# Minibinder substitutions against a TPR-like protein from Gloeophyllaceae

The starting design was a 93-residue minibinder that lay with its first and fourth helices against a largely helical surface of the target, a TPR-like protein from Gloeophyllaceae. All structures and binding outcomes here were computational estimates, and none was measured.

Target sequence: MSKAETGEAERIERERKTGLAAYKNKDFKAAIRHLEKARKVSPDDISILVALGGAYLHIKDYQKSVDACEKVVRLCEGRPEGNTPAAEALATLSHAYFKLGDAPRALKCYRRSLAKYHGDIFSKLDKSKLPSKS

Starting binder: NKEEIKEITVEAFIDQIKFFLSSWGDYDGDLDEEDEEELREALADGFDNSDLSDLSEEVKKIDEDDEDIDKDFLEWMLISFEEVAEEIKKIAQ

Here is the predicted structure of the unmutated complex.
């Protein structure tokens, strides 16, 4: 890598770390500023997306929270090491959908979050709520 | 067995409540051991008896600040626990 590319990579990593620290400190607007810069270079970074989902939720941009967290869920699909970030993203999704007034999606995401932590019994809950076959 | 299913359900809701609390207010995911055990006992009782009155009292201990804690969503989570618990009991039969 050239010196310019190395400096760019180091600057982007600093943006990522600064943004995650801002999120931990509940400075959600600063977190979004830094993490969006880092996301341009690392668009599939799970830690960035989870933090953006939470930060957008806190500033009441529920649709952007949904967009970030839906991507976390897709990226974690089928990967056992992805269960914790997926469960967290689904919990955030349930909250964002609740605030958007979409109670059915909120409940579905909440149940999916439980399934990521605790297995097959909660996955059956998702199917048992289908109303059309009684 | 039914006791094992109860423990799994209660722990799953504790994980979700801890995640919610760590995202809001001054909590950094630091529900202390005494508060966590209190929550566990309230959820276990709610699972057995379909009675969330003790858990409702725990929610009342949360600071009254609408911007820091979304109490409407927290109450919705508690209602969802009762629904989930009843459905799990039926599936486990």
């Amino acid at each position: 890598m050239s010196k310019a590319e190395t400096g760019e990579a180091e600057r982007i990593e600093r943006e990522r770390k600064t943004g995650l620290a801002a999120y931990k400190n509940k400075d959600f607007k600063a977190a979004i500023r830094h993490l969006e810069k880092a996301r341009k270079v690392s668009p599939d970074d799970i830690s960035i997306l989870v933090a953006l989902g939470g930060a957008y939720l806190h500033i009441k941009d529920y649709q952007k929270s949904v967009d970030a967290c839906e991507k976390v869920v897709r990226l974690c699909e089928g990967r056992p090491e992805g269960n914790t970030p997926a469960a967290e993203a689904l919990a955030t999704l349930s909250h964002a959908y609740f605030k958007l007034g979409d109670a059915p999606r909120a409940l579905k995401c909440y149940r999916r979050s439980l399934a990521k932590y605790h297995g097959d019994i909660f996955s059956k809950l998702d199917k048992s709520k289908l109303p059309s076959k009684s | 067995n039914k006791e094992e299913i109860k423990e799994i359900t209660v722990e799953a809701f504790i994980d979700q409540i801890k995640f919610f609390l760590s995202s809001w207010g001054d909590y950094d995911g630091d529900l202390d051991e005494e508060d966590e055990e209190e929550l566990r006992e309230a959820l276990a009782d709610g699972f057995d008896n379909s009675d969330l009155s003790d858990l409702s009292e725990e929610v009342k201990k949360i600071d009254e600040d609408d911007e820091d804690i979304d109490k409407d969503f927290l109450e919705w989570m508690l209602i969802s626990f009762e629904e989930v618990a009843e459905e799990i009991k039926k599936i486990a039969q």

The binder's Phe20, Trp24, Phe73 and Trp76 covered a target patch around His95 and Phe98, while its Val84, Ile88 and Ile91 lay along the target's stretch from Leu114 to Leu125. Each candidate was made from the best design so far, the incumbent, and compared with it. Substituted residues below belong to the binder, and their contact partners to the target.

Candidate 1 combined Ala12→Ile, Ser22→Asp and Glu83→Asp. Ala12 had rested against His118 and Phe122, with a backbone hydrogen bond to His118. Ser22's backbone had bonded to Lys26, and Glu83 had grazed Leu107. Predicted affinity fell sharply, and no reliable pose emerged. Branched isoleucine may have crowded alanine's niche, though either aspartate could have contributed.

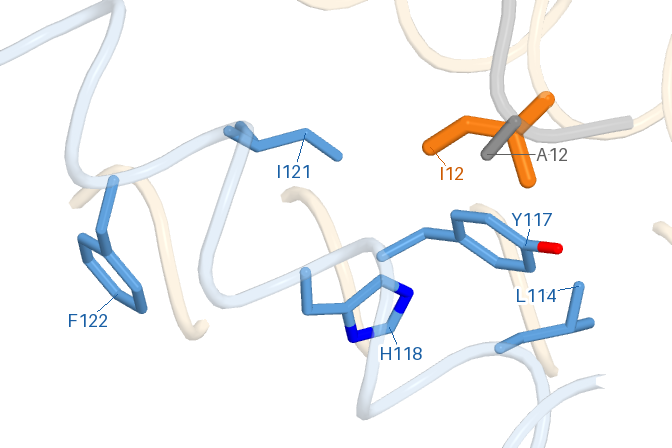
Ala12→Ile near the target's His118 and Phe122, with the old side chain gray, the new one orange and target residues blue. These views use one predicted model apiece and draw its polar contacts as dashes; the text goes by what most predictions agree on, which may be fewer bonds.

Candidate 2 carried the loop substitutions Tyr27→Trp and Asp70→Pro. Tyr27 had only brushed Lys26, whereas Asp70 had a hydrogen bond to His95 and a salt bridge to Lys99. Predicted binding was greatly reduced. The complex could not be modelled with confidence, plausibly because proline cannot replace either polar link.

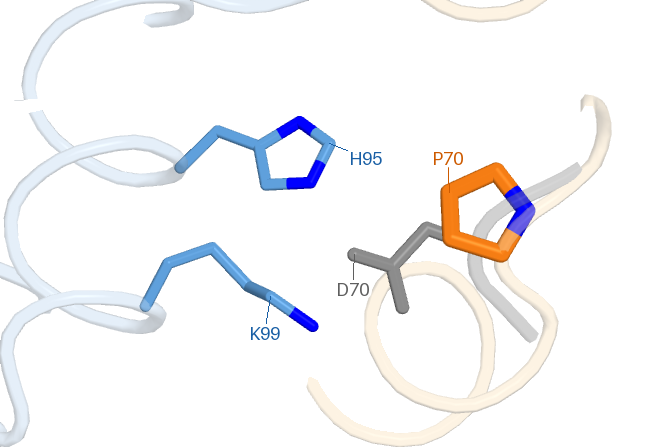
Asp70→Pro laid onto the earlier design's pose, beside the target's His95 and Lys99.

Candidate 3 paired Gln16→Asn with Glu87→Lys. Gln16 had touched Tyr110, Leu114 and Tyr117 and hydrogen-bonded to Ser113. Glu87 had formed a salt bridge with Arg111 and lain against Leu125 and Lys129. The pair was expected to reduce affinity severely, and the binder's placement became uncertain. Asparagine has less reach, and lysine would bring positive charge to an already positive patch; either might have been responsible.

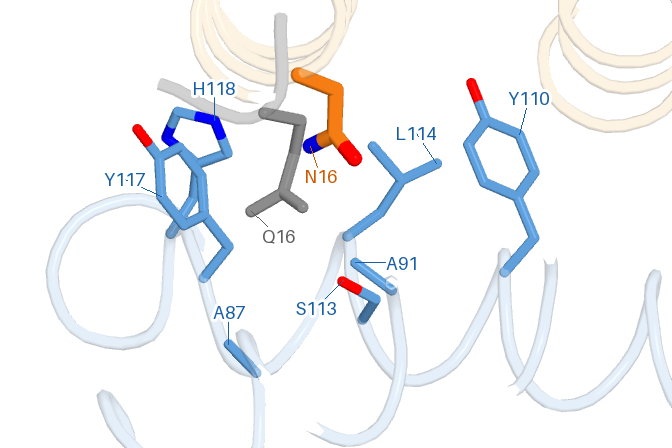
Gln16→Asn among the target's Tyr110, Ser113, Leu114 and Tyr117.

Candidate 4 made the single substitution Asp15→His, at a helix 1 position that had leaned on Tyr117. Predicted binding was essentially unchanged, so the incumbent stayed. The histidine met His118 instead, and the binder's Gln16 lost touch with Tyr110. The negative charge here appeared dispensable.

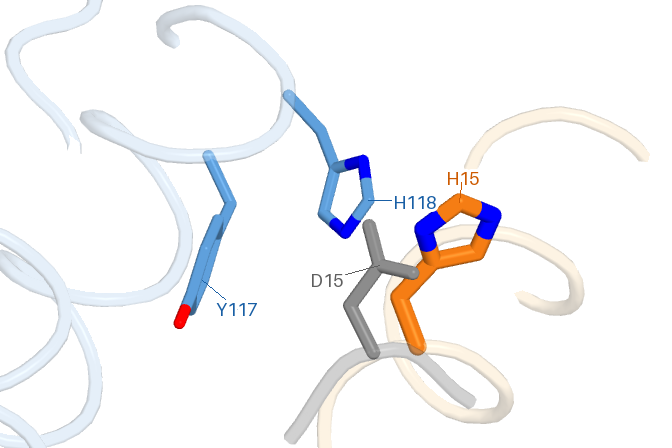
Asp15→His beside the target's Tyr117 and His118.

Candidate 5 introduced Phe13→Trp, Ser22→Asp and Ile88→Tyr. Phe13 had contacted Tyr110, Ser22's backbone had bonded to Lys26, and Ile88 had nestled among Ile121, Phe122 and Leu125. Predicted affinity dropped steeply, with no dependable binding mode. The larger rings may have overfilled the interface, but Asp22, shared with candidate 1, was also a suspect.

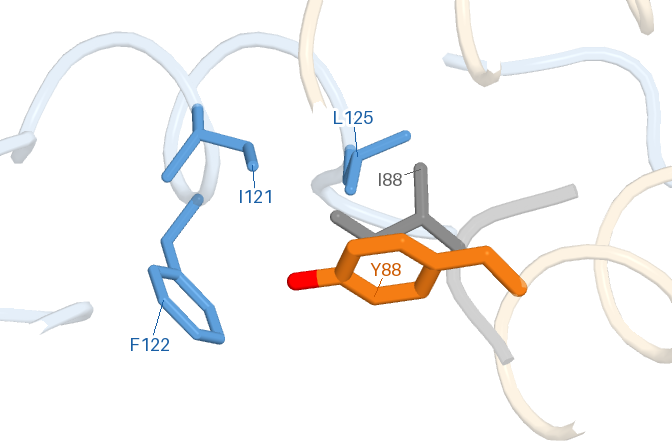
Ile88→Tyr with the target's Ile121, Phe122 and Leu125.

Candidate 6 brought together Gly25→Glu, Val84→Pro and Glu87→Leu. Gly25 had skimmed Lys26, Val84 had touched Leu114 and Phe122, and Glu87 had paired with Arg111. Predicted binding was much reduced, and no trustworthy pose was found. Proline probably disrupted helix 4, and leucine could not keep the salt bridge.

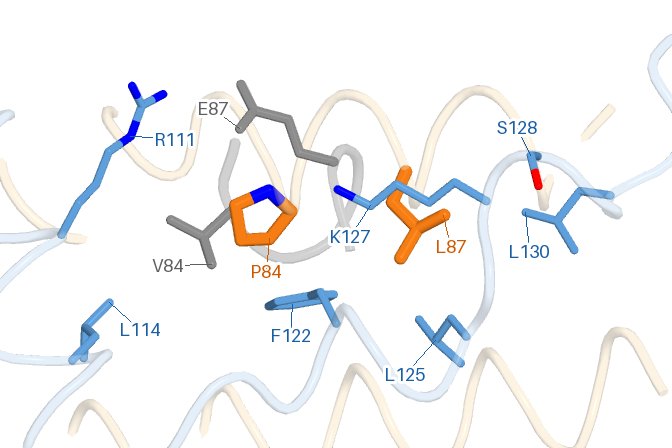
Glu87→Leu and Val84→Pro near the target's Arg111, Leu114, Phe122 and Leu125.

Candidate 7 tested Thr9→Ile and Gly25→His. Thr9 had sat against Phe122, and Gly25 had been marginally in touch with Lys26. Predicted affinity fell. Ile9 found no steady partner and His25 still only grazed Lys26. The binder's Gln16, Trp24 and Ile91 lost contact with Tyr117, Leu57 and Lys124, respectively, suggesting a small shift of the whole binder.

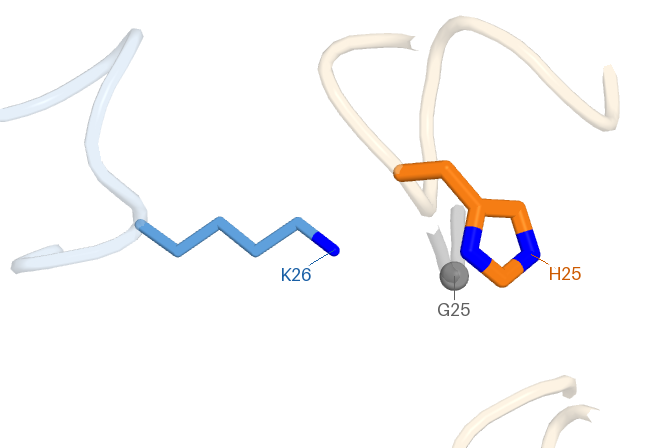
Gly25→His near the target's Lys26, with the old binder laid onto the new pose.

Candidate 8 contained only Glu83→Leu, at a helix 4 position that had scarcely reached Leu107. Predicted affinity stayed about level, and the incumbent was kept. Leucine made the same glancing contact, while the binder's Val84 parted from Phe122. The site seemed too peripheral to reward a hydrophobic side chain.

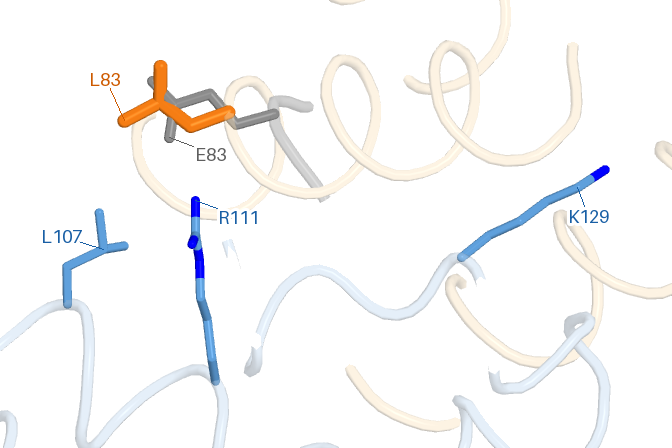
Glu83→Leu near the target's Leu107, Arg111 and Lys129.

Candidate 9 made the substitution Phe19→Arg in helix 1, where the ring had lain against Glu88 and Ala91. Predicted binding was improved, and this became the incumbent. Arginine reached Tyr117, resting against it and forming a hydrogen bond. The binder's Asp15 gained contact with His118, while its Gln16 gave up Tyr110 and the bond to Ser113. A long, hydrogen-bonding side chain apparently suited this partly polar surface better than a phenyl ring.

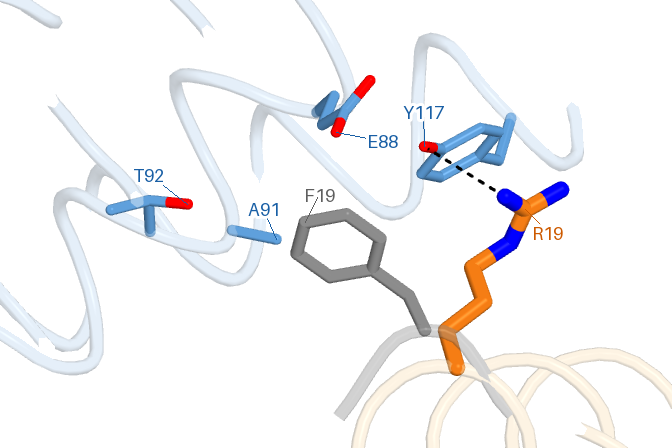
Phe19→Arg among the target's Glu88, Ala91, Thr92 and Tyr117.

Candidate 10 combined Arg19→Phe with Ser23→Asn. Arg19 had engaged Tyr117, and Ser23's backbone had hydrogen-bonded to His58. Predicted affinity fell a long way. Phe19 returned to Glu88 and Ala91, and the binder's Gln16 recovered its earlier partners. Asn23 kept the backbone bond, but the binder's Ser22 lost its bond to Lys26 and its Val84 left Leu125. Removing arginine probably explained part of the decline, and asparagine may have added to it.

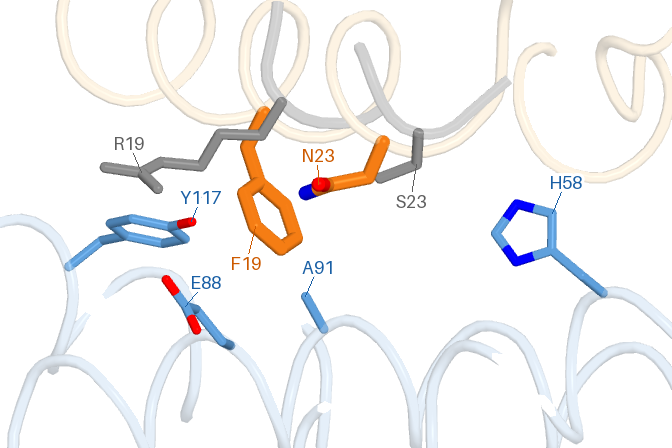
Arg19→Phe and Ser23→Asn with the target's His58, Glu88, Ala91 and Tyr117.

Candidate 11 carried Phe13→Trp, Trp24→Asp and Met77→Leu. Phe13 had touched Tyr110 and Leu114, Trp24 had spanned Leu57, His58 and His95, and Met77 had met Tyr110. These were expected to reduce affinity greatly, and no convincing complex formed. Exchanging a broad indole for a small charged group was a likely cause, although Trp13 had also been present in candidate 5.

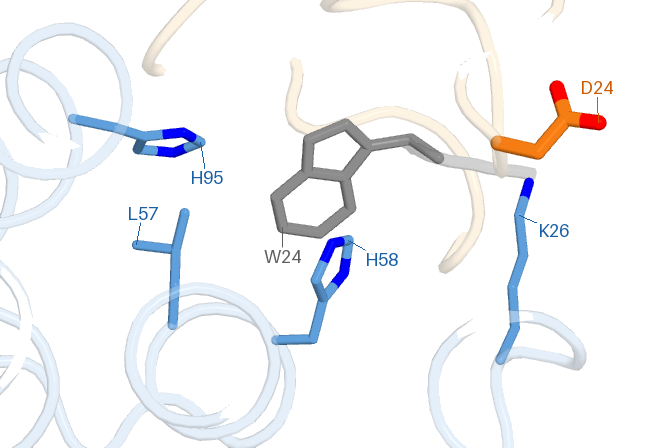
Trp24→Asp laid onto the earlier design's pose, by the target's Leu57, His58 and His95.

Candidate 12 introduced Asp70→Tyr, Asp72→Leu and Met77→Ile. Asp70 had linked to His95 and Lys99, Asp72 had touched Phe98, and Met77 had adjoined Tyr110. Predicted binding was heavily reduced, leaving the pose unresolved. As in candidate 2, losing Asp70's carboxylate may have mattered, though it was never removed alone.

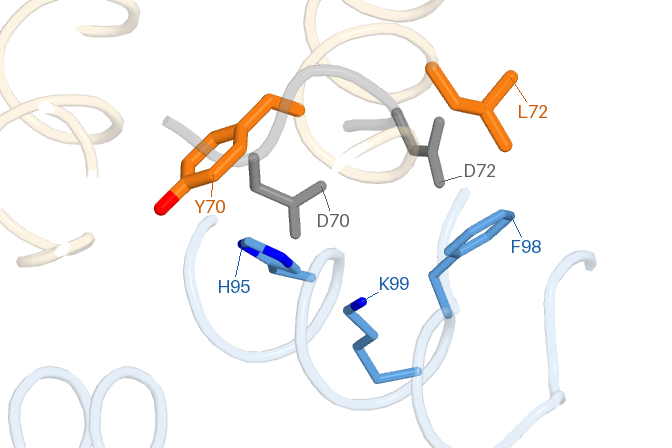
Asp70→Tyr and Asp72→Leu beside the target's His95, Phe98 and Lys99.

Candidate 13 tried Gln16→Phe, Arg19→Leu and Trp24→Phe. In the incumbent, Gln16 had touched Leu114 and hydrogen-bonded to His118, Arg19 had bonded to Tyr117, and Trp24 had covered Leu57, His58 and His95. Predicted affinity declined. Phe16 spread over Ala91, Tyr110, Ser113 and Leu114, and Leu19 met Ala91 and Tyr117, but Phe24 no longer reached Leu57. The added nonpolar contact apparently did not repay the lost hydrogen bonds and smaller ring.

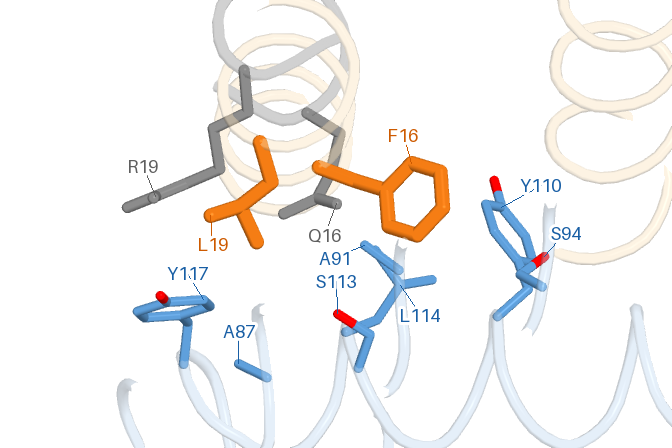
Gln16→Phe and Arg19→Leu among the target's Ala91, Tyr110, Ser113, Leu114 and Tyr117.

Candidate 14 paired Phe73→Lys with Glu87→Ser. Phe73 had lain against Ser94, His95 and Phe98, while Glu87 by then only brushed Leu125. Predicted binding was far weaker, with no credible pose. Placing a charge in the aromatic patch seemed the likelier cause, given how little Glu87 was touching.

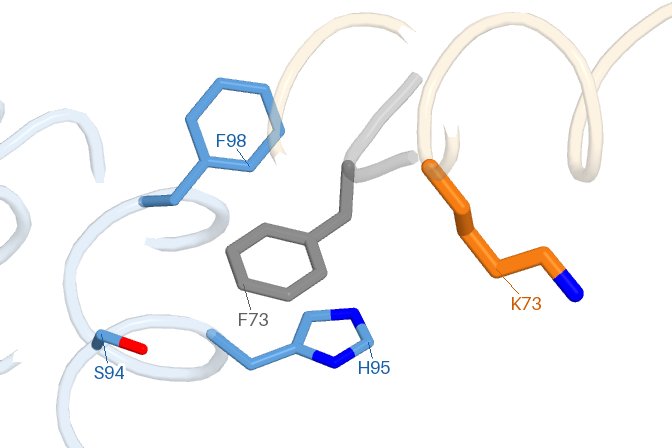
Phe73→Lys laid onto the earlier design's pose, by the target's Ser94, His95 and Phe98.

Candidate 15 combined Trp76→Phe, Ser80→Ala and Ile91→Leu. Trp76 had contacted Phe98, Ala106, Leu107 and Tyr110, Ser80 had met Tyr110, and Ile91 had touched Lys124. Predicted affinity rose, making this the incumbent. Phe76 kept tryptophan's partners except Tyr110, and Ala80 and Leu91 kept their predecessors' contacts. The binder's Glu83 gained a salt bridge to Arg111, and its Glu87 settled against Leu125. The smaller ring and helix-favoring alanine and leucine may have seated helix 4 better, but their contributions could not be separated.

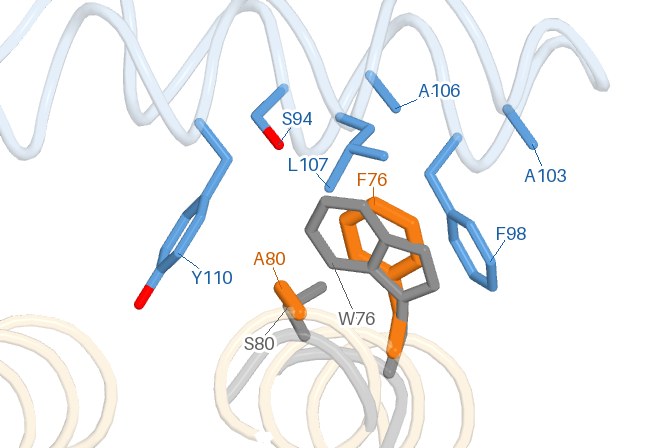
Trp76→Phe and Ser80→Ala near the target's Phe98, Ala106, Leu107 and Tyr110.

Candidate 16 carried Phe73→Tyr and Phe81→Gln. Phe73 had rested on Ser94, His95 and Phe98, whereas Phe81 had no steady partner. The pair was expected to enhance affinity and replaced the incumbent. Tyr73 preserved the ring contacts and hydrogen-bonded to Ser94, while Gln81 touched and bonded to Tyr110. In helix 1, the binder's Glu4 gained a salt bridge to Lys124 and its Ile8 met Ile121, though its Thr9 and Ala12 left Phe122. Either new hydrogen bond, or both, may have helped.

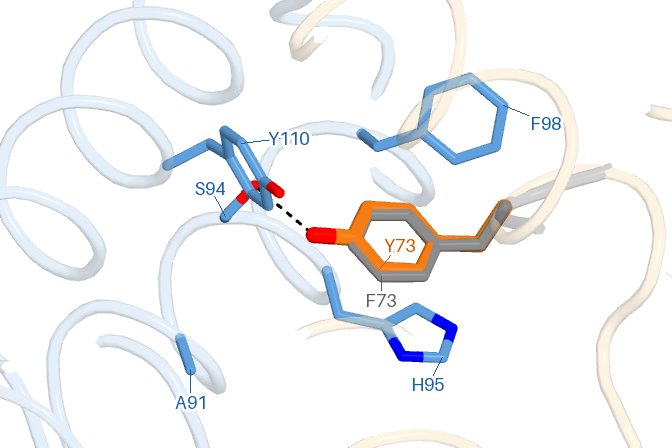
Phe73→Tyr with the target's Ser94, His95 and Phe98.

Candidate 16 was the best design overall, with a confidently modelled interface and far better predicted binding than the start. It retained Phe19→Arg, Phe73→Tyr, Trp76→Phe, Ser80→Ala, Phe81→Gln and Ile91→Leu.

Final binder: NKEEIKEITVEAFIDQIKRFLSSWGDYDGDLDEEDEEELREALADGFDNSDLSDLSEEVKKIDEDDEDIDKDYLEFMLIAQEEVAEEIKKLAQ

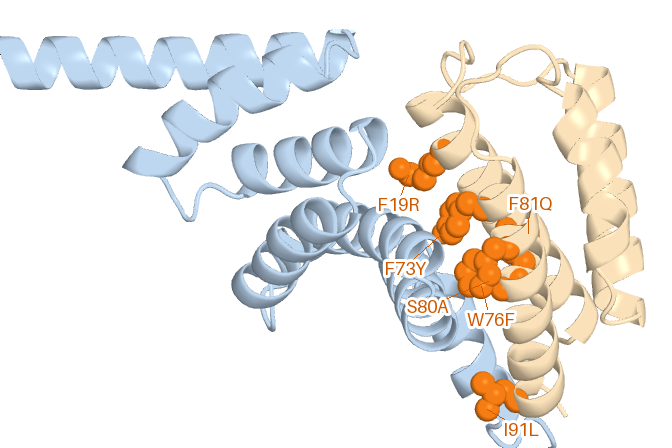
The final complex, with the target pale blue, the binder pale orange and side chains that differ from the start as orange spheres.

The predictions favored an aromatic center supported by polar links. The binder's Phe20, Trp24, Tyr73 and Phe76 covered the target surface formed by Leu57, His58, His95, Phe98 and Leu107, with Met77 and a small residue at 80 against the target's Tyr110. Aliphatic side chains at binder positions 5, 8, 88 and 91 suited the region around the target's Ile121 and Leu125. Arginine at 19, facing the target's Tyr117, was the only gain traced to a single substitution. The favored design also offered hydrogen bonds from Gln16, Tyr73 and Gln81 to the target's His118, Ser94 and Tyr110, and acidic residues at 4, 70 and 87 to its Lys124, Lys99 and Arg111. Binder positions 15 and 83 tolerated the replacements tried singly. With the caution that these changes came in combinations, the predictions argued against charges at 24 or 73, removing Asp70, proline within helix 4, extra bulk at 12, 13 or 88, and trading the polar residues at 16 and 19 for hydrophobic ones.